The starting design, a 123-residue nanobody, sat across a helix and a neighbouring strand of its target, a bacterial DUF4242 domain-containing protein. All structures and binding effects described here were predicted by computation, and none was measured.

Target: MPKFLTFHCEPEKTWEKLEEAYKQLAKETTAVWIRTYYQREKGRRICEWDAPSEESIIVIFKRMCITWEEILSVEEILPMRWR

Starting binder: QVQLVESGGGLAKPGGSLRLSCVATGTLVSKNIVGWYRQAPGKDRELVAEIFSDGYILYADSVKGRFTISRDDAKNAVYLQMSDLKSEDTAVYYCNILRLPRKDGRIRAIDYWGQGTRVTVSS

Residues are numbered sequentially along each chain. The binder's CDR2 loop covered the target helix from Glu55 to Arg63, while its Tyr37 and Glu50 held target Lys62. CDR3 lay along target Trp68 to Ser73, making backbone hydrogen bonds, and its arginines formed salt bridges with target Glu54 and Glu70. Each mutant was built from and compared with the best binder so far, called the template.

## Mutant 1

Glutamine in place of Phe52, with tyrosine in place of Ser53, was predicted to be strongly deleterious. The phenylalanine had rested against target Glu55, Ile58 and Val59, and the serine had hydrogen-bonded to that glutamate. No reliable pose emerged, but lost hydrophobic cover or crowding of a small polar site could be responsible.

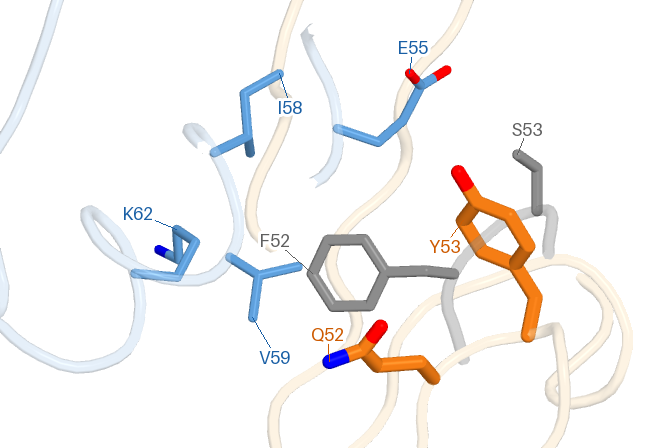
Glutamine and tyrosine (orange) in place of binder Phe52 and Ser53 (gray), with target Glu55, Ile58, Val59 and Lys62 (blue). The close-ups each come from a single predicted structure, whose polar contacts are dashed; the description keeps to bonds found in a majority of the models.

## Mutant 2

With phenylalanine in place of Tyr56 and tyrosine in place of Leu58, the binder greatly underperformed in silico. Tyr56 had touched target Val59, and Leu58 had lain against target Lys62 and Arg63. The new contacts were too uncertain to interpret.

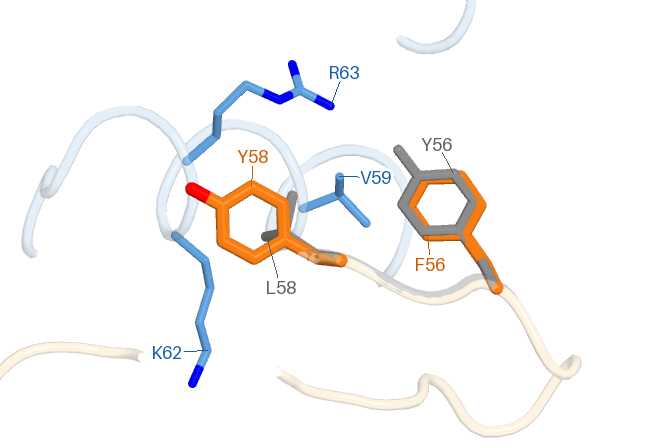
Binder Phe56 and Tyr58, overlaid on the template's pose, beside target Val59, Lys62 and Arg63.

## Mutant 3

This mutant carried aspartate in place of Tyr56, phenylalanine in place of Leu98, glutamate in place of Arg102 and tyrosine in place of Arg108, and it underperformed severely in silico. The arginines had paired with target Glu54 and Glu70. The pose was unresolved, though a more negative binder would plausibly suit this acidic surface poorly.

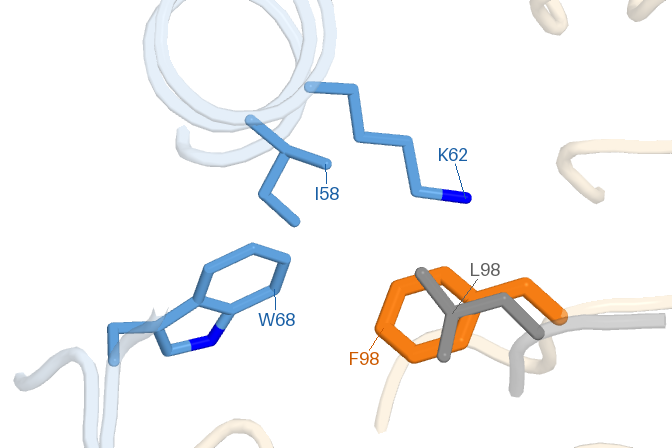
Phenylalanine in place of binder Leu98, near target Ile58, Lys62 and Trp68.

## Mutant 4

Leucine in place of both Ile33 and Arg102 was predicted to be highly deleterious. One edit reshaped a side chain lying against target Glu55, and the other removed the charge facing target Glu54. Without a dependable pose, neither could be singled out.

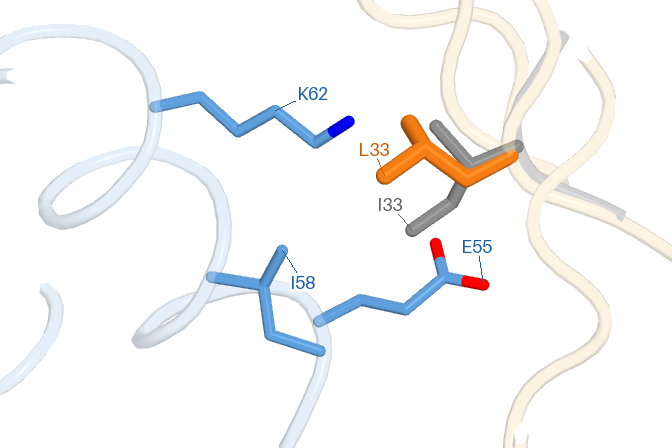
Leucine in place of binder Ile33, overlaid on the template's pose, with target Glu55, Ile58 and Lys62.

## Mutant 5

Isoleucine in place of Leu28, leucine in place of Asp54, lysine in place of Leu98 and phenylalanine in place of Ala109 together underperformed by a wide margin in silico. Leu98 had grazed target Lys62, and Ala109 had nestled against target Trp68. Charge repulsion and excess bulk were possible causes, but the binder could not be placed with confidence.

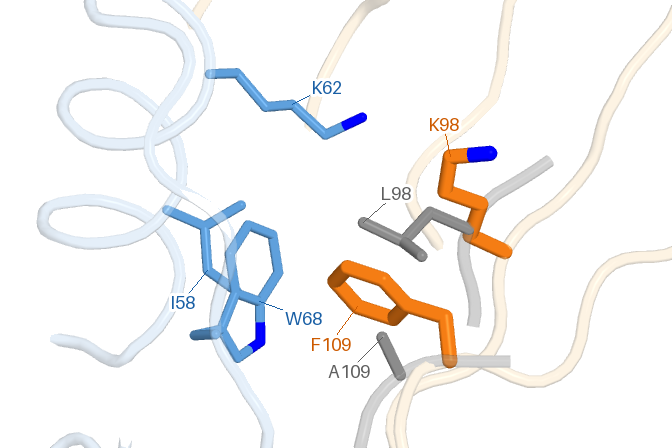
Binder Phe109 and Lys98, with target Ile58, Lys62 and Trp68.

## Mutant 6

Tyrosine in place of Ser53, leucine in place of Ile107 and lysine in place of both Arg102 and Arg108 were predicted to be strongly deleterious as a set. The old residues had engaged target Glu54, Glu55, Glu70 and Ile71, and no clear pose showed what survived. The bulky tyrosine, shared with mutant 1, was a suspect, though an unproven one.

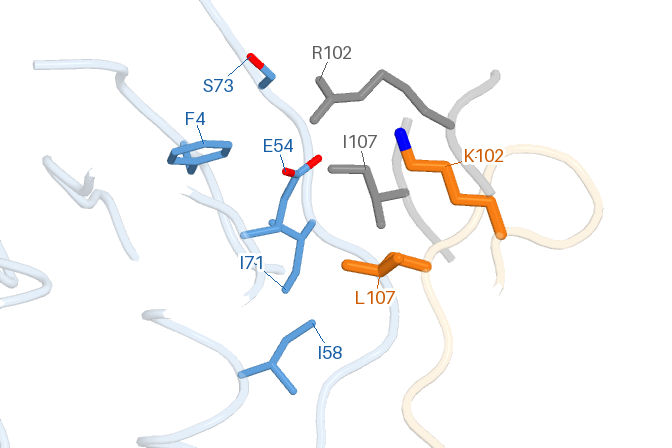
Binder Leu107 and Lys102, with target Phe4, Glu54, Ile58, Ile71 and Ser73.

## Mutant 7

On its own, lysine in place of Arg102 was predicted to be neutral. The salt bridge to target Glu54 gave way to a glancing contact with target Ser73, suggesting that this bridge was dispensable. The edit was not kept.

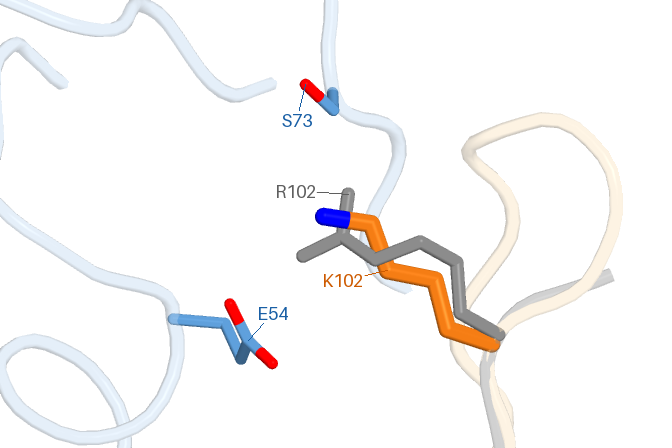
Lysine in place of binder Arg102, with target Glu54 and Ser73.

## Mutant 8

Arginine in place of Tyr56 roughly matched the template in silico. Packing moved from target Val59 to target Ser56, perhaps an even trade. The starting design remained the template.

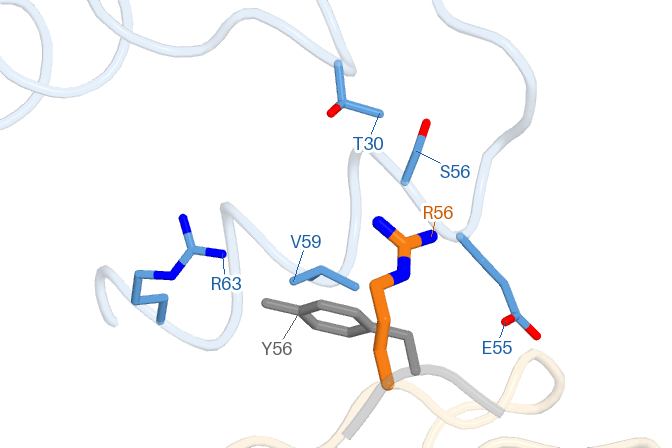
Arginine in place of binder Tyr56, near target Glu55, Ser56 and Val59.

## Mutant 9

With alanine in place of Glu50 and glutamate in place of Asp54, the mutant outperformed in silico and became the template. Alanine gave up the salt bridge to target Lys62. The longer glutamate remained near the like charge of target Glu55, but now packed against it, made a backbone hydrogen bond with it and hydrogen-bonded to target Ser53. Binder Phe52 and Tyr56 also gained contacts on the helix. A closer CDR2 fit may have outweighed the lost bridge, although the edits were not tested separately.

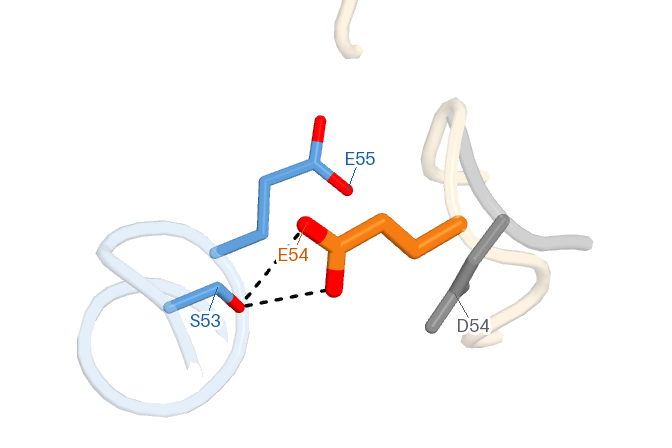
Glutamate in place of binder Asp54, with target Ser53 and Glu55.

## Mutant 10

Arginine in place of both Glu54 and Tyr56 of the binder was predicted to be deleterious. Arg56 formed a salt bridge with target Glu55, and some framework contacts appeared. However, Arg54 lost the glutamate's hydrogen bonds, and binder Ile33 and Phe52 lost packing on the helix. Complementary charge apparently could not replace close fit.

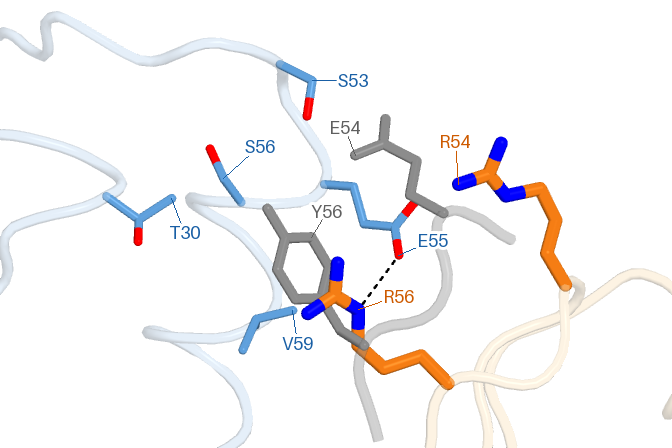
Binder Arg54 and Arg56, with target Ser53, Glu55, Ser56 and Val59.

## Mutant 11

A mutant with serine in place of Ala50, phenylalanine in place of Leu58, aspartate in place of Gly105 and tyrosine in place of Arg108 greatly underperformed in silico. Its pose was indeterminate. Gly105 had bonded to the backbone of target Ser73, which may require glycine's flexibility, and tyrosine could not reproduce the salt bridge to target Glu70.

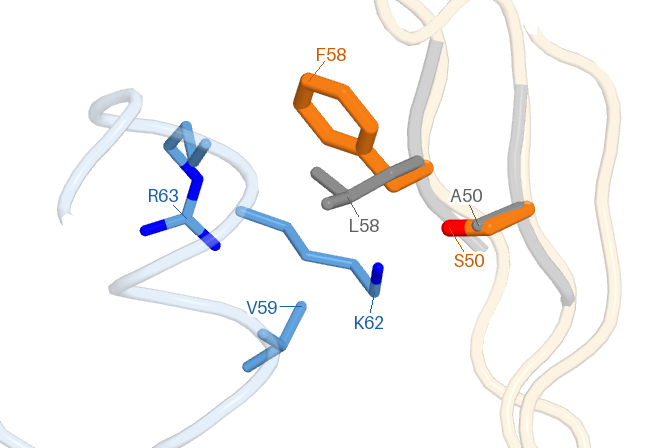
Binder Phe58 and Ser50, overlaid on the template's pose, with target Val59, Lys62 and Arg63.

## Mutant 12

Phenylalanine in place of Tyr56 was predicted to be neutral and was not adopted. The ring still met target Glu55 and Ser56, though no longer Val59, so the hydroxyl seemed unnecessary. This pointed to binder Tyr58 as the likelier problem in mutant 2, albeit on a different template.

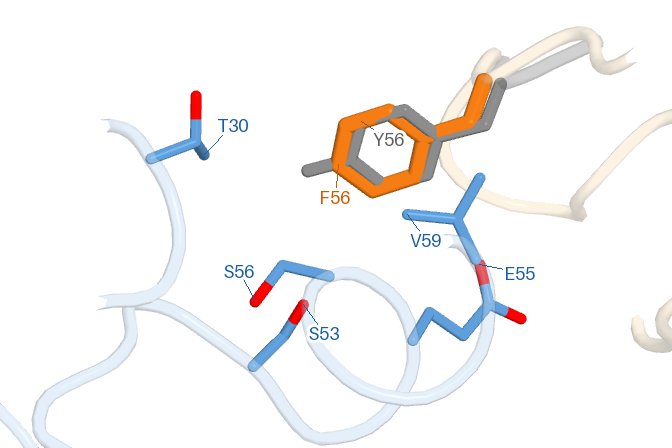
Phenylalanine in place of binder Tyr56, near target Glu55, Ser56 and Val59.

## Mutant 13

Glutamate in place of Leu98 was predicted to be beneficial and was carried forward. Leucine had only brushed target Ile58 and Lys62, whereas glutamate formed a salt bridge with that lysine. The gain probably came from giving the lysine an acidic partner again, this time from CDR3.

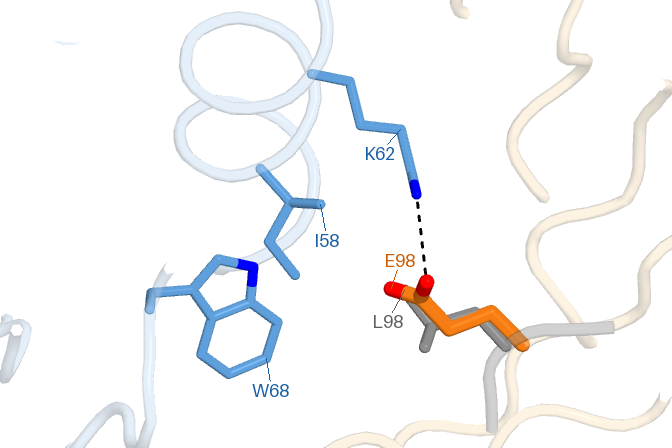
Glutamate in place of binder Leu98, with target Ile58, Lys62 and Trp68.

## Mutant 14

This mutant combined phenylalanine in place of Tyr56, isoleucine in place of Leu58, leucine in place of Pro101 and lysine in place of Arg102. It outperformed in silico and became the template. Phe56 added contact with target Val59, while binder Ile58 kept only its contact with target Lys62. Lys102 preserved the bridge to target Glu54, Leu101 made no lasting contact, and binder Ile33 left target Glu55. These mixed changes did not clearly explain the gain.

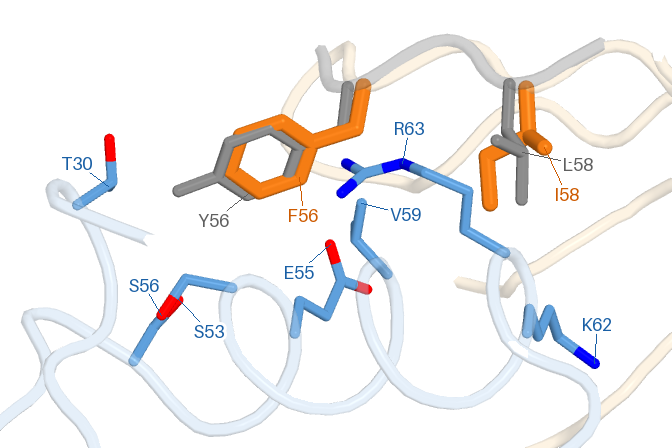
Binder Phe56 and Ile58, with target Glu55, Ser56, Val59, Lys62 and Arg63.

## Mutant 15

Glutamate in place of Ala50, with glycine in place of Ile107, was predicted to be severely deleterious. Glu50 regained its bridge to target Lys62, but glycine lost the packing on target Glu54 and Ile71 and the backbone bond to the latter. The binder shifted, gaining contacts with target Arg63 and Glu69 while its Ile33, Tyr37 and Leu100 lost theirs. Removal of a hydrophobic anchor was a plausible cause, although Glu50 may have contributed.

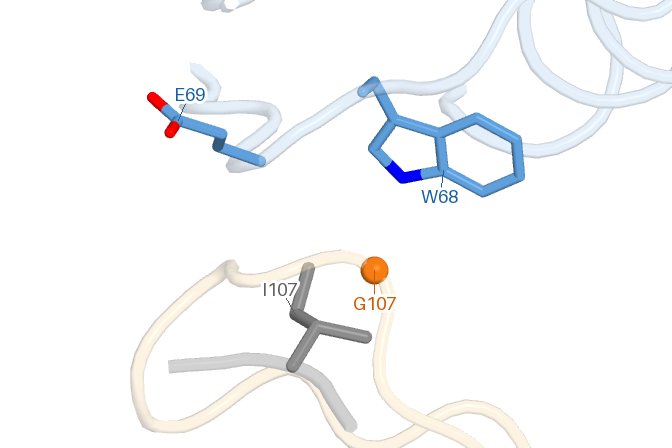
Glycine in place of binder Ile107, with the template overlaid on the new pose, near target Trp68 and Glu69.

## Mutant 16

Proline in place of Lys102 underperformed in silico. The salt bridge to target Glu54 disappeared, as did the backbone bond between binder Gly105 and target Ser73. Since mutant 7 had lost the bridge without penalty, distortion of the loop by proline was the likelier cause.

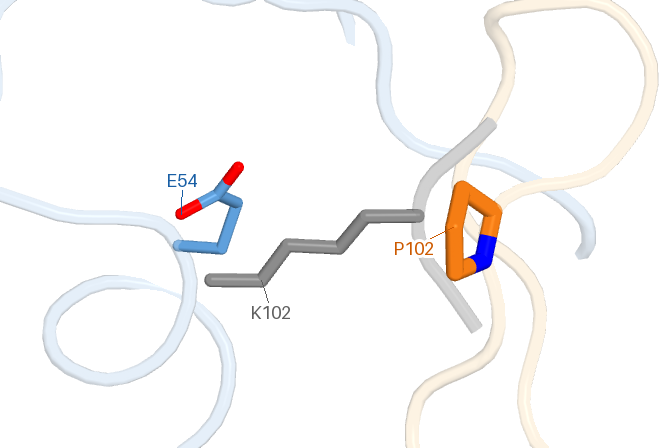
Proline in place of binder Lys102, with target Glu54.

## The resulting design

Mutant 14 was the best overall and far outperformed the starting design in silico. It carried Ala50, Glu54, Phe56, Ile58, Glu98, Leu101 and Lys102, and its interface was predicted with confidence.

Final binder: QVQLVESGGGLAKPGGSLRLSCVATGTLVSKNIVGWYRQAPGKDRELVAAIFSEGFIIYADSVKGRFTISRDDAKNAVYLQMSDLKSEDTAVYYCNIERLLKKDGRIRAIDYWGQGTRVTVSS

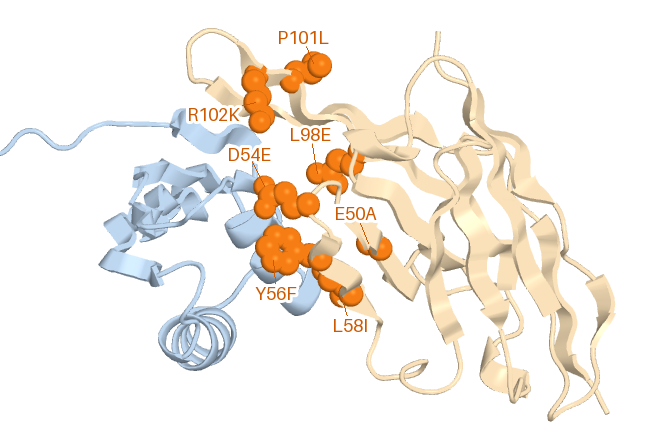
The final complex, with the target pale blue, the binder pale orange and side chains that differ from the start as orange spheres.

## What the target wants

On the target helix, the predictions favored hydrophobic cover from binder Phe52, with binder Ser53 and Glu54 hydrogen-bonding around target Glu55. Target Lys62 was best served by binder Tyr37 and an acid at position 98, with alanine at 50. Binder position 56 tolerated tyrosine, phenylalanine or arginine, whereas 58 appeared to prefer an aliphatic side chain.

Along the strand, the favored designs kept backbone bonds from binder Gly105 and Ile107, packing from Leu100, Ile107 and Ala109, and Arg106 and Arg108 against target Glu70. Either lysine or arginine served at binder position 102.

The predictions argued against proline at binder position 102 and paired arginines at 54 and 56. Aromatic residues at 53, 58, 108 or 109 and glycine at 107 also looked risky, though each appeared only alongside other edits.